Client: What surface of the target does the binder cover?

Consultant: The target is a response regulator, possibly just one domain of it, and the site is a mostly helical face bordered by loops, mixing hydrophobic and charged side chains. Every structure and binding outcome we discuss is computed, not measured.

Client: Here is the target: MPYRVLIVEDEIIVATEIEYVIEEMGYESVGIAADQKSALAHATQADIALVDLNLRDGPTGINIGKILAQTHGVTVAFLTANPSQLGDGVAGALGVMPKPATERDIRELMEYAAARRRAADARPPRRLRAFSSNDASLA

And the starting binder: MSFEEAMNDFMVRLAQRYKELGYDDVSEESIKRLLYRLAKRMIKRSGDDHDDDDTDEEVERFFEAFLELYRQQ

In silico complex, binder last:
Amino acid sequence: MPYRVLIVEDEIIVATEIEYVIEEMGYESVGIAADQKSALAHATQADIALVDLNLRDGPTGINIGKILAQTHGVTVAFLTANPSQLGDGVAGALGVMPKPATERDIRELMEYAAARRRAADARPPRRLRAFSSNDASLA
Amino acid sequence: MSFEEAMNDFMVRLAQRYKELGYDDVSEESIKRLLYRLAKRMIKRSGDDHDDDDTDEEVERFFEAFLELYRQQ
């Protein structure tokens, strides 16, 4: 079964493009969520989540990412125009990549997220600011 | 999958996502720019031979189809 991917993004054009890329790679899209309620409704169906910080219901992305990673065991990466809002990072999440992201950026991020789910040794993409204290690949 | 099949599939999906997420903000420029970028990628992948003028005409046609699907929902 392919990894199931949740896209948490309120810009529908961006979200649809990301969905297309991950499906081309062979992943399954769980759906697109534009706010916290919708994102958390998909939590038990997702293996990997790509999460923006500023959504239709405000700047709820940090909390969404925390809950997905820490409560549901989802492999979370943030993808946002405002990466500095994450400061030193979020425990349990992989890191943050700035928007705009190219197709190559999304492919590299997905490969890294999948490797981390397998506990495989992998380097984070150059454009990902990895959150270091919980990075299993450093062990 | 041919260029026309791939673009049609994507346009239908985009219209569905607009309905599912409840957006009514249709930015013609943003959607056409995305469709153009995707069209160039699909032409390269499928091997169809289109020039830039043909691609622009195709994007206009697909955008009009998207609007029709969006309005029907």
């Amino acid at each position: 079964m392919p990894y199931r991917v949740l896209i948490v993004e309120d810009e529908i054009i961006v979200a649809t493009e990301i969905e297309y890329v991950i499906e081309e790679m062979g992943y399954e899209s769980v759906g697109i969520a534009a706010d916290q309620k919708s994102a958390l409704a998909h939590a038990t169906q997702a293996d990997i989540a790509l999460v923006d910080l500023n959504l239709r219901d405000g700047p709820t992305g940090i909390n969404i990412g925390k809950i997905l990673a820490q409560t549901h065991g989802v492999t979370v990466a943030f993808l946002t125009a405002n990466p500095s809002q994450l400061g030193d990072g979020v425990a349990g999440a992989l890191g943050v990549m700035p928007k705009p992201a190219t197709e190559r950026d999304i492919r590299e991020l997905m490969e890294y997220a999948a490797a981390r789910r397998r506990a495989a040794d992998a380097r984070p993409p150059r454009r990902l600011r990895a959150f270091s204290s919980n990075d299993a690949s450093l062990a | 999958m041919s260029f026309e099949e791939a673009m049609n599939d994507f346009m239908v999906r985009l219209a569905q996502r607009y309905k599912e997420l409840g957006y009514d903000d249709v930015s013609e420029e943003s959607i056409k720019r995305l469709l153009y970028r995707l069209a160039k990628r699909m032409i390269k992948r499928s091997g169809d031979d289109h020039d830039d003028d043909d691609t622009d005409e195709e994007v206009e046609r697909f955008f009009e189809a998207f609007l029709e699907l969006y309005r029907q929902q």

The starting design has no reliable placement on the target, so its contacts are unknown. What does the binder mutation p.Tyr18Met do, in helix 1?

Consultant: Predicted binding is essentially unchanged. The binder still finds no dependable position, so we keep the starting design.

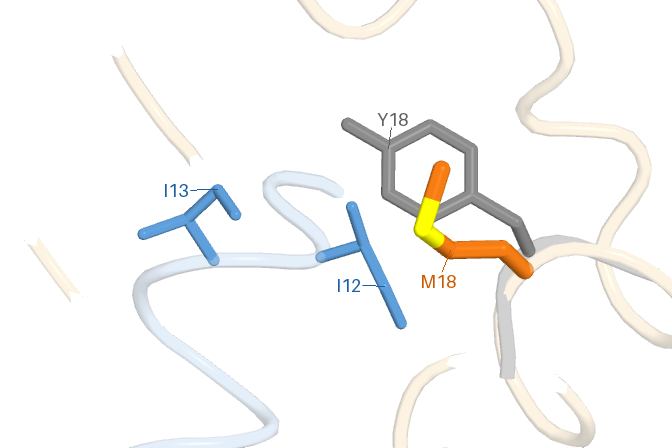
Mutation p.Tyr18Met near target Ile12 and Ile13, with the old side chain gray, the new one orange and target residues blue. Dashes in these pictures mark polar contacts in a single prediction; the text follows the consensus of the predictions, so the two can differ.

Client: And p.Arg41Met in helix 2, again with no known contacts?

Consultant: It is predicted to improve binding and becomes the best design so far. The binder now settles, with Met41 against target Val21 and Glu103. A flexible, uncharged side chain probably suits that partly hydrophobic spot.

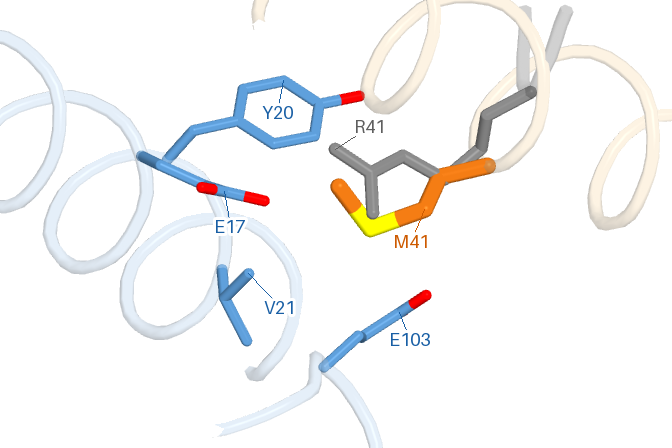
Mutation p.Arg41Met with target Glu17, Tyr20, Val21 and Glu103.

Client: Binder Leu35, in helix 2, has no consistent target contact. What about p.Leu35Ile?

Consultant: Binding is predicted to improve, so Ile35 stays. It makes no consistent contact either, leaving the gain unexplained.

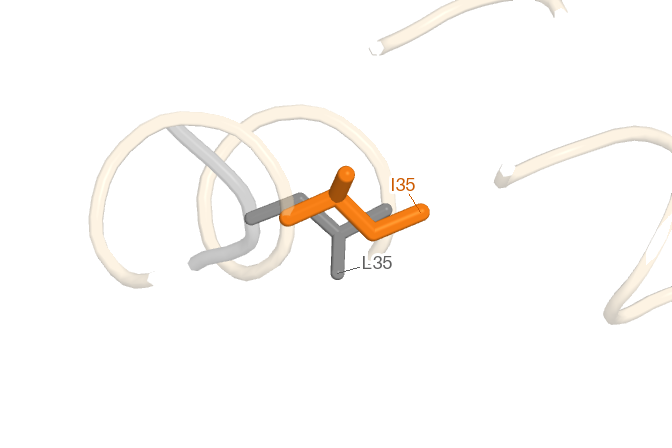
Mutation p.Leu35Ile, with no target residue close enough to draw.

Client: In the same helix, Leu38 rests against target Tyr20. How does p.Leu38Tyr fare?

Consultant: It is predicted to impair binding severely and is dropped. The binder loses its defined position, perhaps because a large, polar-tipped ring cannot fit where leucine does.

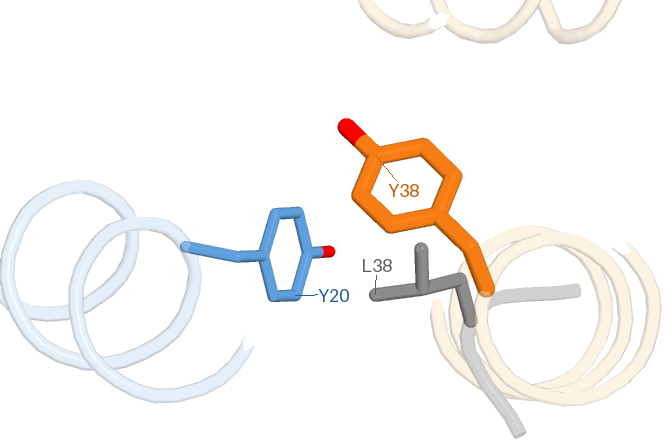
Mutation p.Leu38Tyr beside target Tyr20.

Client: Leu21, in helix 1, touches target Ile12 and Ile32, and its backbone hydrogen-bonds to target Arg56. What of p.Leu21Thr?

Consultant: This is predicted to impair binding, so Leu21 remains. The backbone bond survives but both isoleucine contacts vanish; threonine is probably too short and polar.

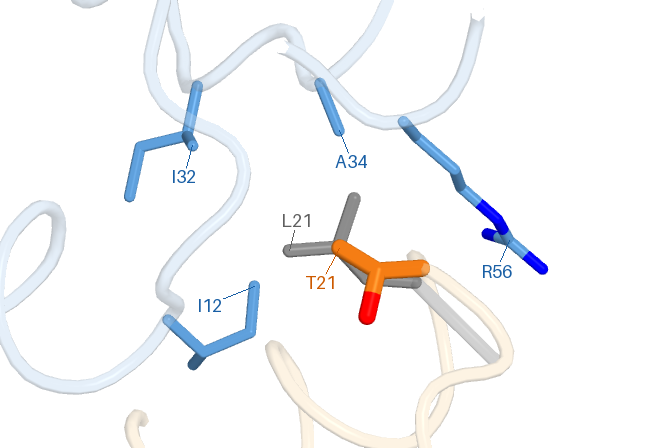
Mutation p.Leu21Thr with target Ile12, Ile32, Ala34 and Arg56.

Client: Take p.Ser30Ala/p.Met42Ile, both in helix 2. Ser30 grazes target Ile13, and Met42 lies against target Tyr20.

Consultant: The pair is predicted to improve binding, and both are kept. Ala30 and Ile42 touch the same partners as before. Alanine may steady the helix, or isoleucine may fit more snugly, but their effects cannot be separated.

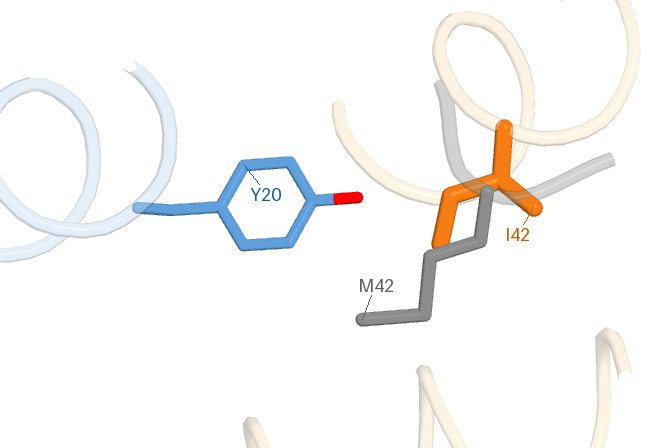
Mutation p.Met42Ile beside target Tyr20.

Client: Arg37, in helix 2, forms a salt bridge with target Glu17. What happens with p.Arg37Tyr?

Consultant: The mutation is predicted to impair binding greatly, and we discard it. No reliable placement remains, plausibly because tyrosine cannot supply the charge that pairs with the glutamate.

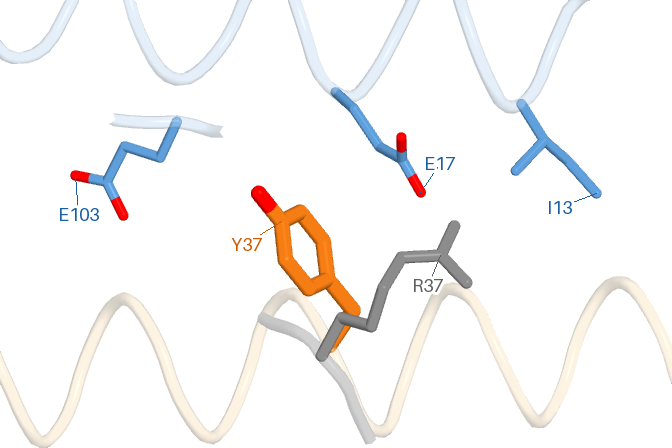
Mutation p.Arg37Tyr with target Ile13, Glu17 and Glu103.

Client: What about p.Leu14Lys/p.Leu21Phe/p.Ala30Val? Leu14, in helix 1, touches target Thr16, Leu21 has its isoleucine contacts and backbone bond, and Ala30 brushes target Ile13.

Consultant: Together they are predicted to impair binding sharply, and none is kept. The binder's position becomes uncertain. A buried charge or extra bulk could be responsible, but no one mutation can be blamed.

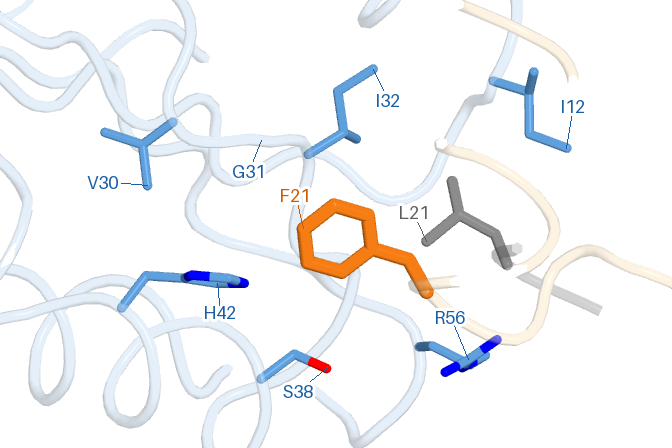
Mutation p.Leu21Phe with target residues including Ile12, Ile32 and Arg56.

Client: Consider p.Arg13Lys/p.Leu34Phe/p.Arg45Glu. Arg13, in helix 1, bridges to target Glu19 and Glu23. In helix 2, Leu34 touches target Ile13 and Glu17, while Arg45 pairs with target Glu103 near the like-charged target Arg107.

Consultant: This candidate is predicted to impair binding heavily and is set aside. Lys13 keeps only the Glu23 bridge, Phe34 retains leucine's partners, and Ile42 loses target Tyr20. Glu45 pairs with target Arg107 but sits near target Glu24 and Glu103. Poorer charge matching is a plausible cause, though not an isolated one.

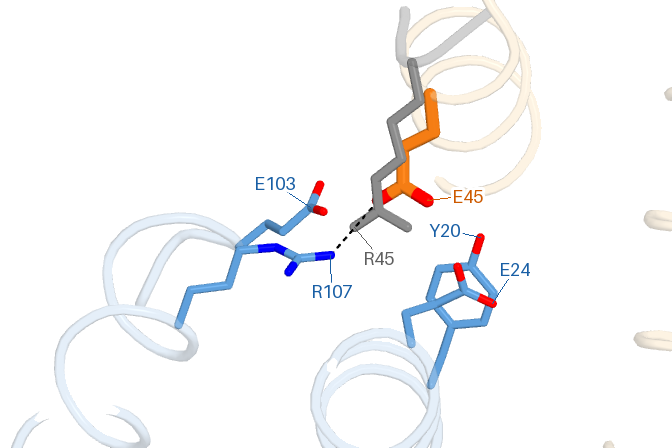
Mutation p.Arg45Glu with target Tyr20, Glu24, Glu103 and Arg107.

Client: Ala6, in helix 1, makes no lasting target contact. And p.Ala6Lys?

Consultant: That is predicted to improve binding, giving a new best design so far. Lys6 lightly touches target Tyr20 and Glu24, and Met41 regains a contact with target Val21 that had lapsed. A positive charge may suit this acidic edge.

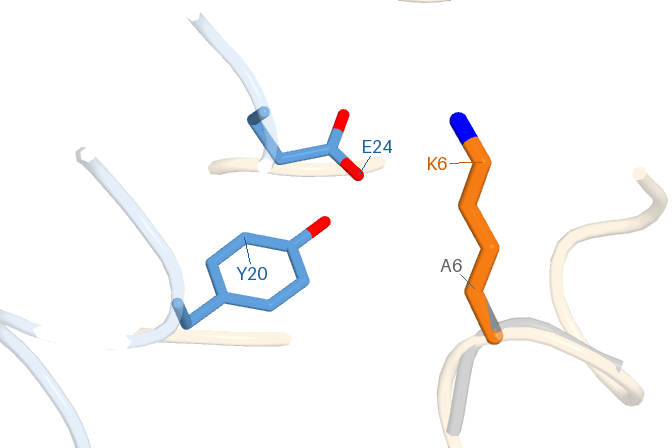
Mutation p.Ala6Lys with target Tyr20 and Glu24.

Client: How about p.Leu34Tyr, where leucine meets target Ile13 and Glu17?

Consultant: It is predicted to impair binding markedly, so we leave it out. Tyr34 touches the same residues, so the contacts offer no explanation; burying its hydroxyl may be costly.

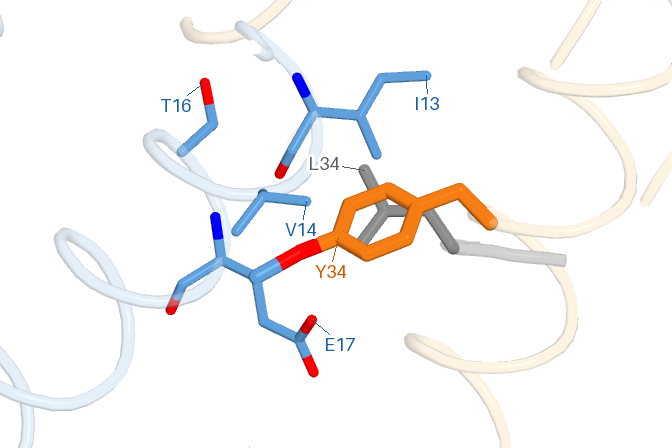
Mutation p.Leu34Tyr with target Ile13, Val14, Thr16 and Glu17.

Client: And p.Leu38Gln, replacing the leucine against target Tyr20?

Consultant: Glutamine is predicted to impair binding severely and is rejected. As with tyrosine here, the binder has no settled position, suggesting a need for a moderately sized, wholly nonpolar side chain.

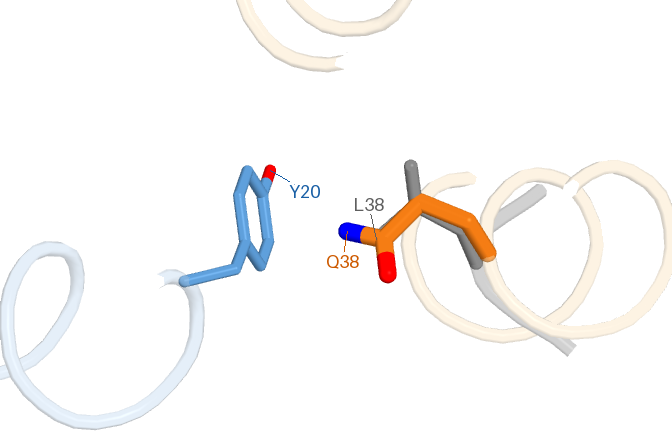
Mutation p.Leu38Gln beside target Tyr20.

Client: What does p.Leu34Lys do at the contact with target Ile13 and Glu17?

Consultant: It is predicted to impair binding greatly and is not adopted. The placement becomes unreliable. Despite the nearby glutamate, this position seems to need a nonpolar side chain.

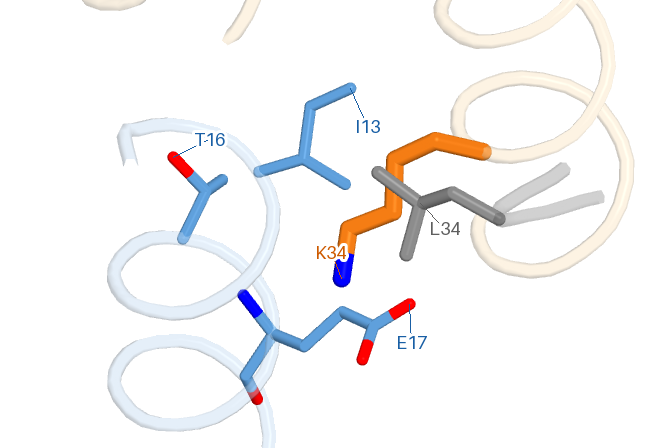
Mutation p.Leu34Lys with target Ile13, Thr16 and Glu17.

Client: Suppose Arg37, the salt-bridge partner of target Glu17, undergoes p.Arg37Trp?

Consultant: The change is predicted to impair binding drastically, so arginine stays. Trp37 lies against target Glu17 and Tyr20, and Leu34 gains target Thr16, but Leu14 loses Thr16 and Met41 loses target Val21. Both aromatic replacements remove the salt bridge, which packing apparently cannot replace.

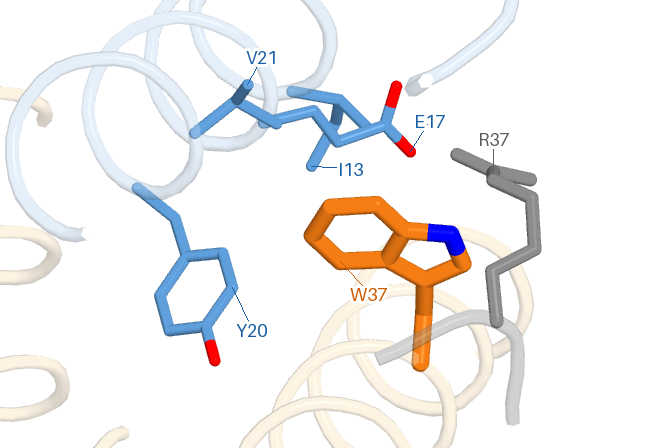
Mutation p.Arg37Trp with target Ile13, Glu17, Tyr20 and Val21.

Client: Arg17, in helix 1, touches target Ile12 and Ile32 and bridges to target Glu19. What about p.Arg17Lys?

Consultant: Although conservative, it is predicted to impair binding strongly and is dropped. Lys17 keeps those contacts, while binder Val26, Leu34 and Arg37 gain packing against target Ile13, Thr16 and Glu17, respectively. Arg13 loses its bridge to target Glu19, which may contribute, but hardly explains so large a loss.

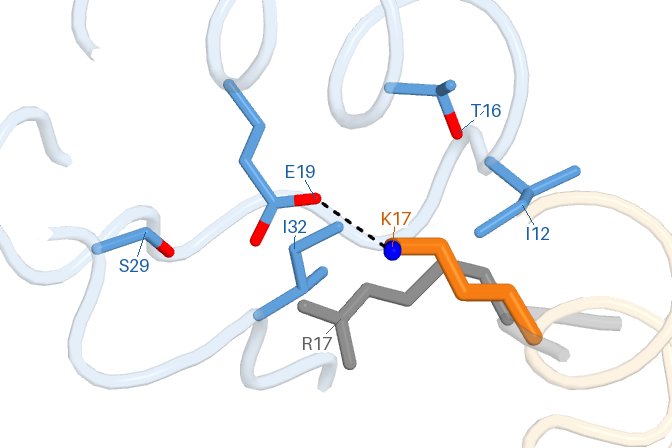
Mutation p.Arg17Lys with target residues including Ile12, Glu19 and Ile32.

Client: And p.Arg17Asn/p.Ile31Val/p.Leu34Phe? Arg17 has the contacts just described, Ile31 in helix 2 rests on target Ile13, and Leu34 meets target Ile13 and Glu17.

Consultant: The trio is predicted to improve binding, and all three carry forward. Asn17 hydrogen-bonds to target Thr16 and Glu19 and touches target Ile32. Val31 only skims target Ile13, Phe34 adds target Thr16 to leucine's partners, and Met41 trades target Val21 for Glu17. New hydrogen bonds and a broader nonpolar ring may both help, but neither is isolated. Phe34 also appeared in a rejected candidate, so context seems to matter.

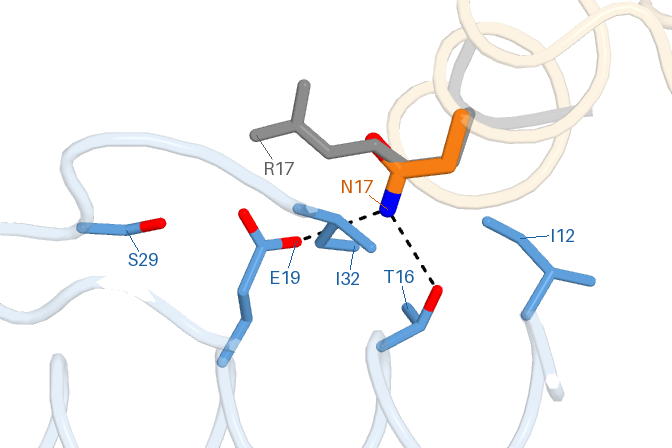
Mutation p.Arg17Asn with target residues including Thr16, Glu19 and Ile32.

Client: What about p.Phe10Leu/p.Leu21His? Phe10, in helix 1, touches target Thr16 and Tyr20; Leu21 meets target Ile12, Ile32 and Arg56.

Consultant: These are predicted to impair binding, and neither is retained. Leu10 reaches only Tyr20, His21 keeps the isoleucines but loses the backbone bond to Arg56, and Leu38 loses target Tyr20. Either mutation could be loosening the fit.

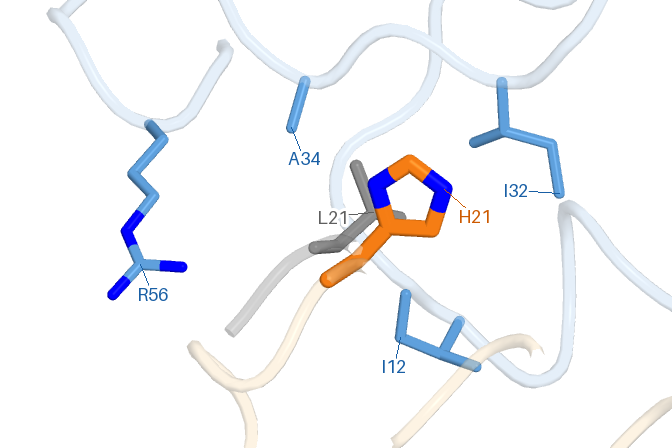
Mutation p.Leu21His with target Ile12, Ile32, Ala34 and Arg56.

Client: How does p.Tyr18Met/p.Tyr23Ile fare? Tyr18 now touches target Ile12, while Tyr23, in a loop, lies against target Arg56 and hydrogen-bonds to the backbone of target Asp10.

Consultant: Predicted binding is about the same, so the best design so far stands. Met18 keeps Ile12, and Ile23 touches Ile12 and Arg56 without the hydrogen bond. Leu14 gains target Ile12, Val26 gains target Ile13, and Met41 loses target Glu17. The gains may simply offset the losses.

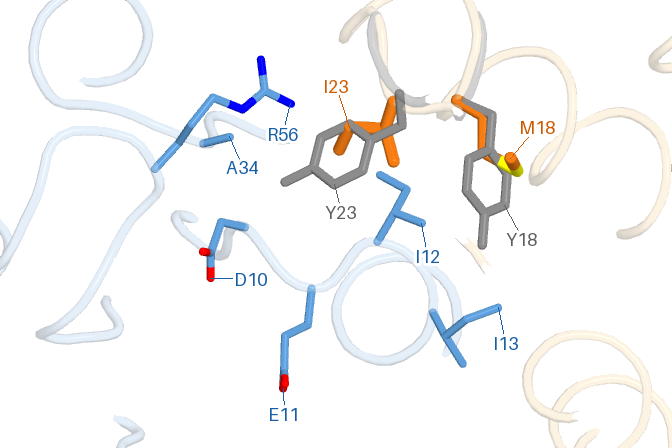
Mutations p.Tyr23Ile and p.Tyr18Met with target residues including Asp10, Ile12 and Arg56.

Client: Which design is best overall?

Consultant: The one carrying p.Ala6Lys/p.Arg17Asn/p.Ser30Ala/p.Ile31Val/p.Leu34Phe/p.Leu35Ile/p.Arg41Met/p.Met42Ile. It is predicted to bind far better than the start, with a confidently modelled interface.

Its sequence is: MSFEEKMNDFMVRLAQNYKELGYDDVSEEAVKRFIYRLAKMIIKRSGDDHDDDDTDEEVERFFEAFLELYRQQ

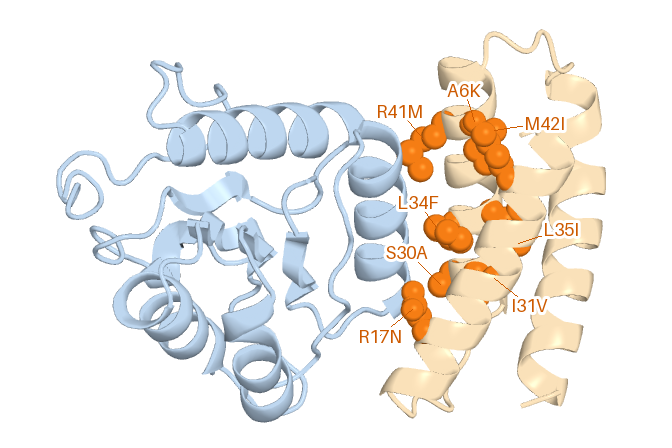
The final complex, with the target pale blue, the binder pale orange and side chains that differ from the start as orange spheres.

Client: So what does this target want from a binder?

Consultant: The predictions favor a nonpolar center with well-matched polar edges. Binder Phe10, Leu38, Met41 and Ile42 surround target Tyr20. Binder Leu14 and Phe34 cover target Ile13 and Thr16, while Tyr18 and Leu21 meet target Ile12, with Leu21 also reaching Ile32 and Arg56.

Around that center, they favor binder Arg37 facing target Glu17, Arg13 facing target Glu19 and Glu23, and lysine at position 6. Binder Asn17 supplies hydrogen bonds to target Thr16 and Glu19, though it appears only alongside other mutations.

They disfavor tyrosine or lysine at binder position 34, tyrosine or glutamine at 38, threonine at 21, lysine at 17, and aromatic rings in place of Arg37.